Design review of a minibinder against DNA-binding protein HU

The target was DNA-binding protein HU from Alphaproteobacteria: MNNSDLAETIGGTADLSKADARKIVDAIFNAIADAAASGEEISLNGFGKFKVKDSPEREGRNPATGEAMTIKASKKLTFTPAKAIKDKLNG

The starting binder was a 64-residue miniprotein: SEEERRQMLRTARRIKRAIRRVAREYESPTLRRRVIRAGMALAEALLGPEGSPEKAEALRRVFQ

In silico complex, binder last:
């Protein structure tokens, strides 16, 4: 299931075109992405929690040459499923 | 926790603003209202807290 499948389902329920429903879906997920980029944790009840993990810039070695190099800082979005989802998967 | 409640409400307000921004692109008042209503209902369902009437009420206020 992808964003287009969600939009089709929502459009049918809300009497909206797929294109109009897609704009709503995109707005919601873009706002969630913006929240994550700001460092907010996003808790979706009954589904799970998204958290951002920071990996700071550090020094390393180029594996091909052995020369010193800088490993760039990065951010990682992690997800922890709610108990209800874990129960569905195993149950 | 009170911090989790505050984070939920911040996220909800971000989503509300995003839905309203999309809705402003529609000239038809009927279609604009329909887009807003659908967006707010979906957002409230997505964020809806299980087993916490206080959080559920606070969330409802954001999307109304």
């Amino acid at each position: 299931m992808n964003n287009s499948d969600l939009a089709e389902t929502i459009g049918g329920t809300a009497d909206l075109s797929k294109a109009d429903a897609r704009k709503i879906v995109d707005a919601i997920f873009n706002a969630i992405a913006d929240a994550a980029a700001s460092g907010e944790e996003i808790s979706l009840n009954g589904f799970g929690k998204f958290k951002v993990k920071d990996s700071p810039e550090r020094e390393g070695r180029n594996p091909a040459t052995g020369e010193a190099m800088t490993i760039k800082a990065s951010k990682k979005l992690t997800f922890t499923p709610a108990k209800a989802i874990k129960d569905k998967l195993n149950g | 926790s009170e911090e989790e409640r505050r984070q939920m409400l911040r996220t909800a307000r971000r989503i509300k603003r995003a839905i309203r921004r999309v809705a402003r692109e529609y000239e038809s008042p009927t279609l604009r209202r329909r887009v807003i209503r659908a967006g707010m209902a979906l957002a409230e369902a997505l964020l809806g807290p299980e087993g916490s009437p206080e959080k559920a009420e606070a969330l409802r206020r954001v999307f109304q």

Nothing was measured in the lab: all structures were predicted, and each outcome was judged by a computed score for the interface.

The first design changed the binder's R to E at position 14 and L to K at position 46, and was far inferior by the score. In helix 1, R14 had lain against target A35, hydrogen-bonded to S38 and formed a salt bridge with E40. In helix 2, L46 had grazed target I28, L44 and N45. No reliable complex emerged, perhaps because E14 repelled target E40, though the lysine could also have contributed.

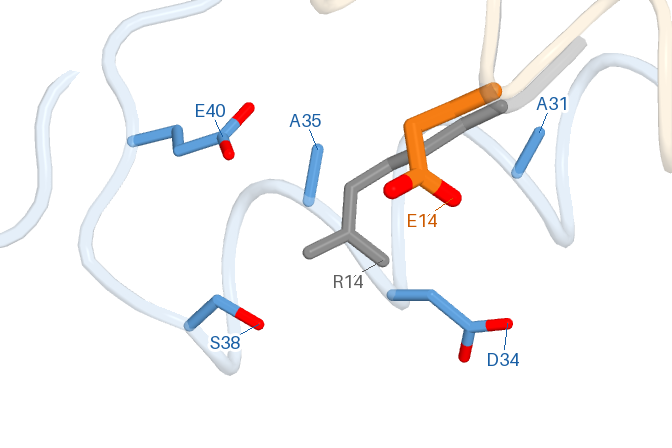
R to E at position 14, with the old side chain gray, the new one orange and target residues, including A35, S38 and E40, blue. Only one of the repeated predictions is pictured each time, with dashes for its possible hydrogen bonds; the description keeps to bonds found in a majority of the models.

Combining R to E at position 10, R to A at position 14 and L to M at position 31 gave a design inferior to the start. Binder A14 only brushed target A31, giving up the arginine's contacts, while positions 10 and 31 remained marginal. Binder R34 also lost its hydrogen bond to the backbone of target D15.

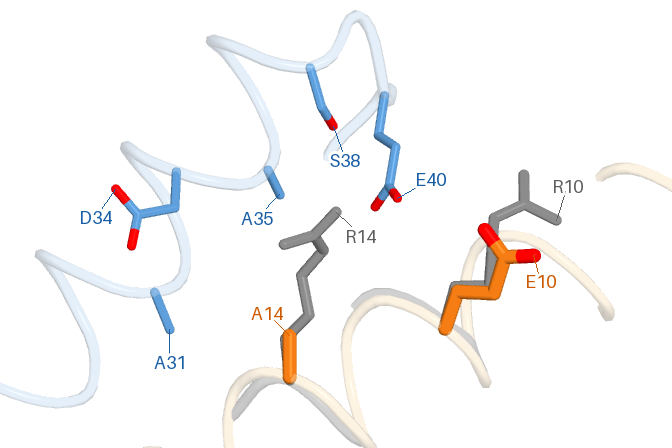
R to A at position 14 and R to E at position 10, near target A31, S38 and E40.

A single mutation in helix 2, V to I at position 35, also proved inferior. The larger side chain kept target I24 and added L16, but binder R34 again lost its bond to target D15. The extra methyl group may have nudged the helix out of place.

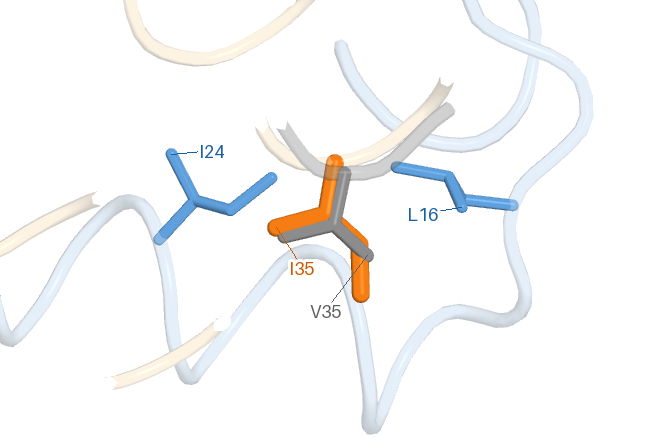
V to I at position 35, beside target L16 and I24.

With T to R at position 11 and L to R at position 31, the score was far inferior. Binder T11 had hydrogen-bonded to target E40, and L31 had lightly touched target L16 and D20. The variant could not be placed reliably, leaving the cause unclear.

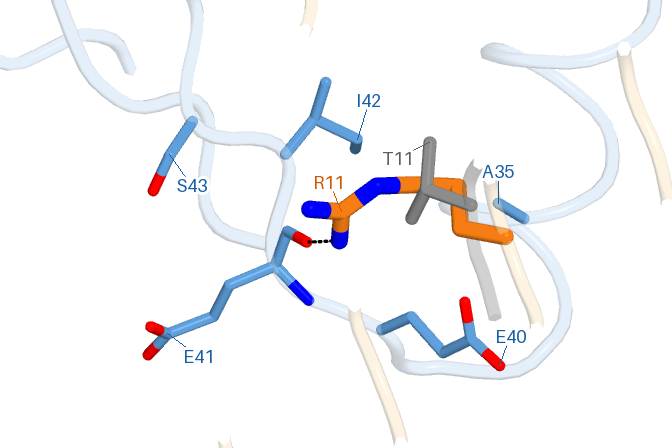
T to R at position 11, near target E40, E41 and I42.

The next design carried T to W at position 11, R to I at position 34 and L to Y at position 42, and was far inferior to the start. No dependable binding mode was predicted. The mutations removed hydrogen-bond partners of target E40 and D15 and put a bulky ring where leucine had met target I10 and I28; any of these could have hurt.

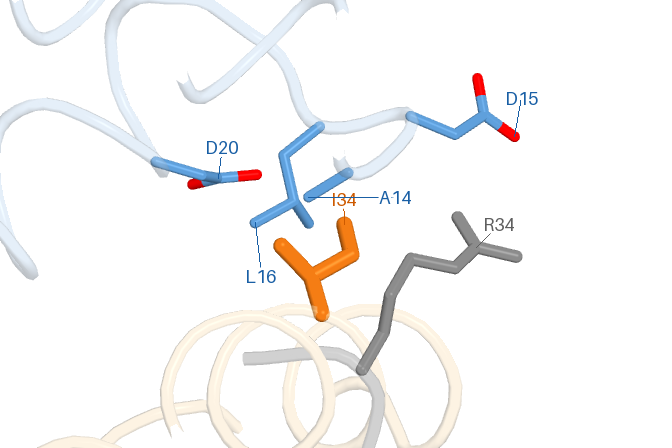
R to I at position 34, overlaid on the earlier design's pose, near target D15 and L16.

Pairing T to I at position 11 with G to K at position 48 yielded an inferior score. Binder I11 traded the hydrogen bond to target E40 for nonpolar contact with I42. In the loop after helix 2, position 48 lost its backbone hydrogen bond to target N45, and binder R34 lost its bond to target D15.

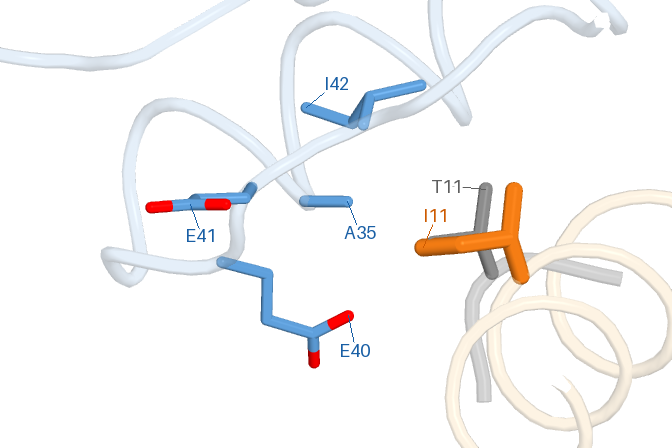
T to I at position 11, near target E40 and I42.

On its own, R to M at position 34 was far inferior to the start. This helix 2 arginine had rested on target L16 while bonding to the D15 backbone. Methionine offers a similar nonpolar stem but cannot donate that bond, which may be why no convincing complex was predicted.

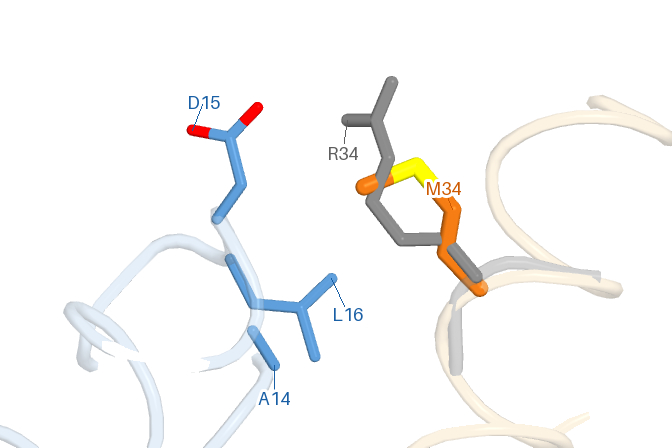
R to M at position 34, near target A14, D15 and L16.

Tried alone, L to R at position 31 was superior by the score. A marginal leucine in helix 2 gave way to a salt bridge with target D20, the likely source of the gain. Binder Y26, V35 and A38 picked up target K23, D20 and L16, respectively. Binder R34 let go of target D15 and L16, so those contacts were not always required. This became the best design so far, and it implicated R11 in the earlier poor result with R31.

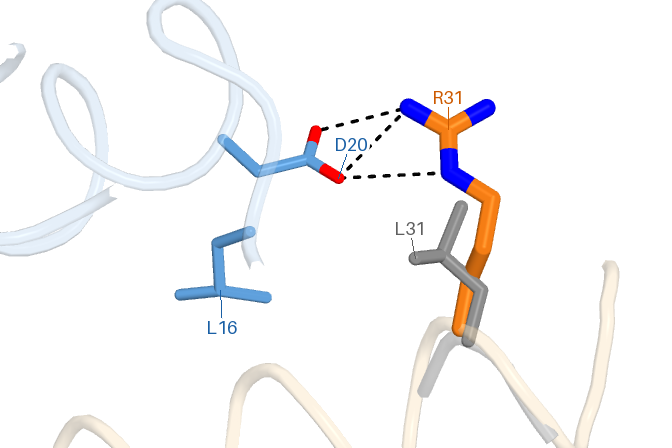
L to R at position 31, beside target L16 and D20.

On that background, R to H at position 10, R to F at position 14 and L to M at position 42 were together inferior. Binder H10 hydrogen-bonded to target E40 and F14 lay against target D34 and A35, but both arginines' salt bridges to E40 disappeared, as did the bond to S38. Binder M42 kept target I10 but lost I28. New contacts with target I42 and N45 apparently did not compensate.

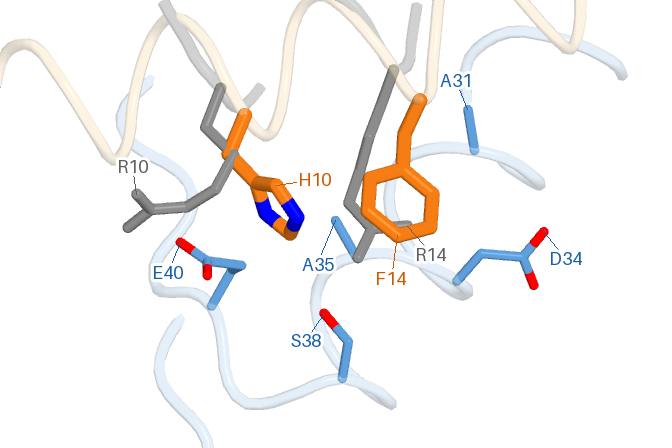
R to F at position 14 and R to H at position 10, near target D34, A35 and E40.

Changing Q to S at position 7 left the score essentially level. Serine in this helix 1 position kept the hydrogen bond to the backbone of target E41, suggesting that glutamine's additional packing mattered little. The mutation was not retained at this stage.

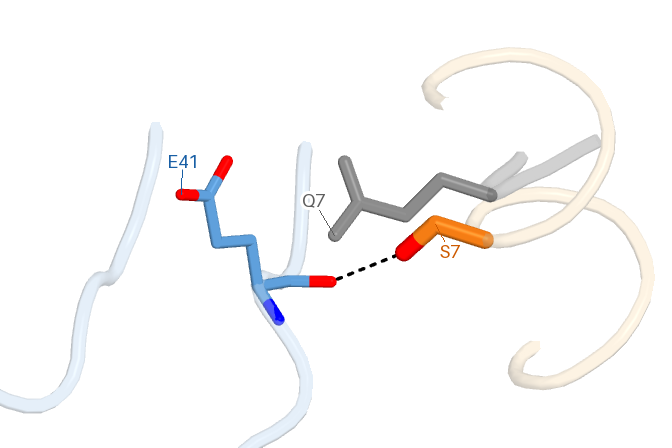
Q to S at position 7, beside target E41.

A design with T to V at position 11 and A to L at position 38 was superior to the best design so far. Binder V11 settled against target I42, which threonine had only skimmed. In helix 2, A38 had reached just target L16, whereas L38 met I10, A14, L16, A21 and I24, plausibly filling a hydrophobic hollow. Binder R34 gained a salt bridge to target D15, while binder R14 lost its own to target E40. Both mutations were carried forward, their separate effects unknown.

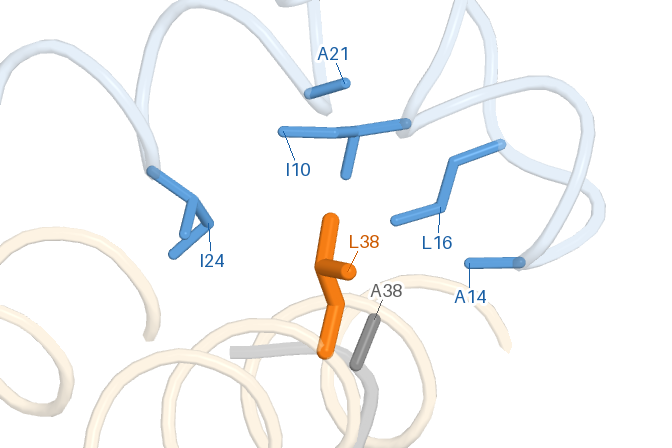
A to L at position 38, among target I10, A14, L16, A21 and I24.

Next came A to L at position 18, R to K at position 31 and L to I at position 47, with a far inferior score and no trustworthy complex. In helix 1, A18 had sat against target A27, where leucine may not have fitted. Lysine may also have failed to reproduce arginine's bridge to target D20. Binder L47 had only grazed target S43 and L44.

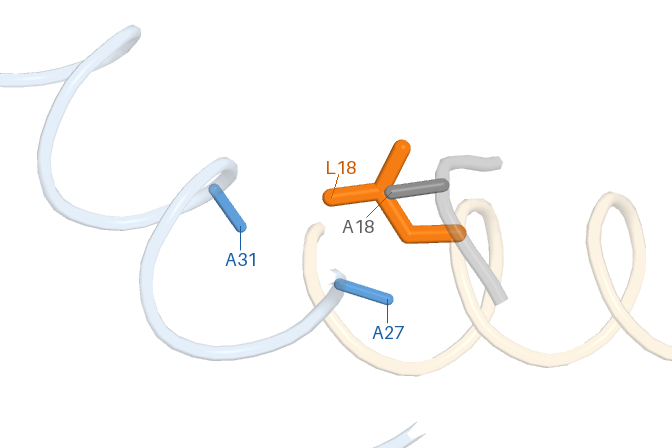
A to L at position 18, near target A27 and A31.

Mutating Q to Y at position 7 and L to S at position 46 likewise produced a far inferior design. Binder Q7 had leaned on target E41, and L46 had shared a backbone hydrogen bond with target N45. Serine could make that bond too, so lost hydrophobic bulk or crowding by tyrosine seemed likelier causes, but the modelled complex was too uncertain to tell.

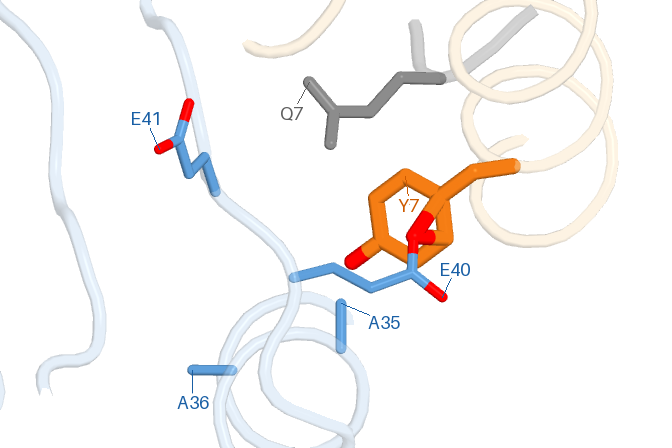
Q to Y at position 7, near target E40 and E41.

Together, Q to S at position 7, I to F at position 15 and G to V at position 48 were superior by the score. Binder S7 hydrogen-bonded to target E40, and the larger F15 in helix 1 reached target I32 as well as A31. Binder V48 preserved the backbone bond to target N45, binder A45 and L46 added others, and L46 now rested on target L44. Since S7 alone had been neutral, F15 or V48 probably mattered more. All three were kept.

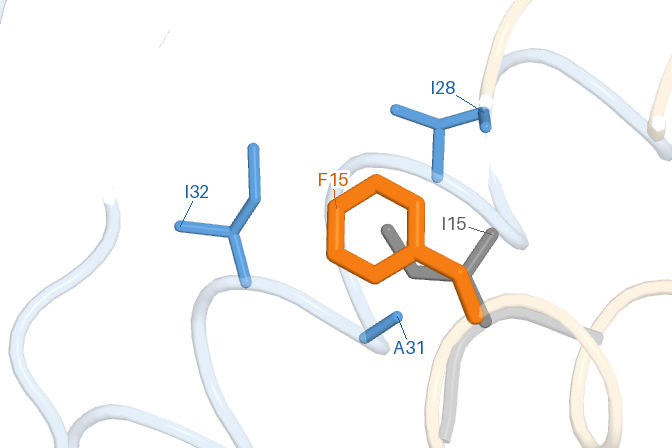
I to F at position 15, near target I28, A31 and I32.

Against this new best, E to D at position 44, L to H at position 47 and V to S at position 48 were far inferior. Binder D44 made no stable contact, H47 stayed peripheral, and S48 lost the backbone bond to target N45. Binder S7 and R10 parted from target E40 as helix 1 found other partners, suggesting that changes around the end of helix 2 had shifted the binder.

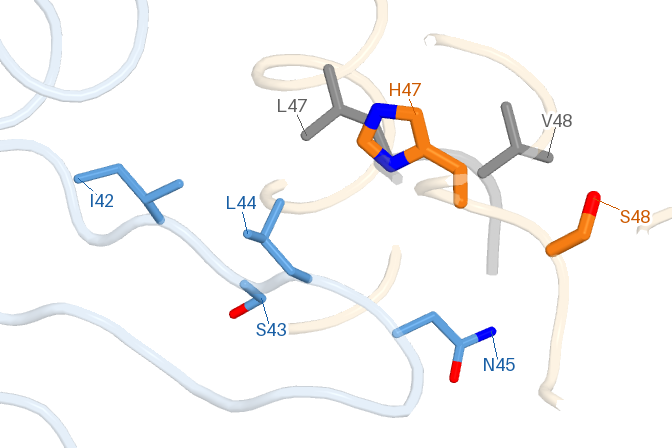
L to H at position 47 and V to S at position 48, near target L44 and N45.

The score was also far inferior for E to Q at position 44, L to I at position 46 and L to M at position 47. Binder Q44 had no steady partner and M47 remained marginal. Binder I46 still touched target L44, but it and A45 each gave up a bond to target N45, and binder R14 left target D34. These modest changes did not fully explain so large a drop.

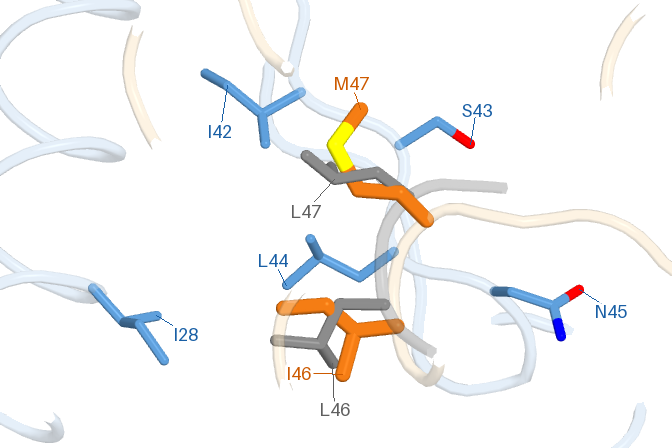
L to I at position 46 and L to M at position 47, near target S43, L44 and N45.

Introducing A to V at position 18 and R to H at position 31 made the design far inferior, with no reliable placement on the target. Branched valine may have crowded target A27, and histidine, shorter and mostly uncharged, was unlikely to sustain the salt bridge to target D20.

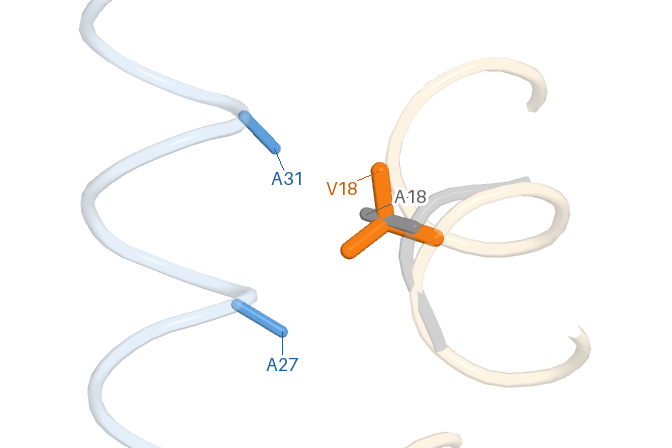
A to V at position 18, near target A27 and A31.

The best design overall carried S7, V11, F15, R31, L38 and V48, had a confidently predicted interface, and was far superior to the start by the score: SEEERRSMLRVARRFKRAIRRVAREYESPTRRRRVIRLGMALAEALLVPEGSPEKAEALRRVFQ

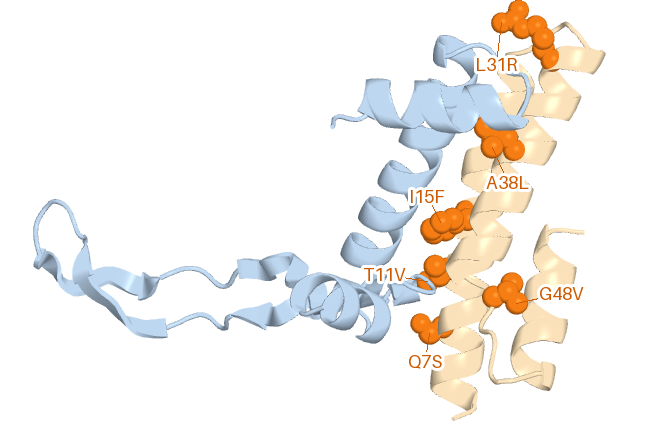
The final complex, with the target pale blue, the binder pale orange and side chains that differ from the start as orange spheres.

The predictions favored a hydrophobic center: binder L38 among target I10, A14, L16, A21 and I24, flanked by binder V35 and L42, with F15 on target A31 and I32 and V11 on target I42. Around it they favored binder arginines, with R31 paired to target D20, R34 to D15, R10 to E40 and R14 to S38. They also favored backbone bonds from binder positions 45, 46 and 48 to target N45.

The predictions disfavored methionine at binder position 34 and isoleucine at 35, each tested alone. Combined mutations suggested, less firmly, avoiding anything larger than alanine at 18, very large residues at 11, replacement of R14 or R31, and changes to the leucines at 42, 46 and 47.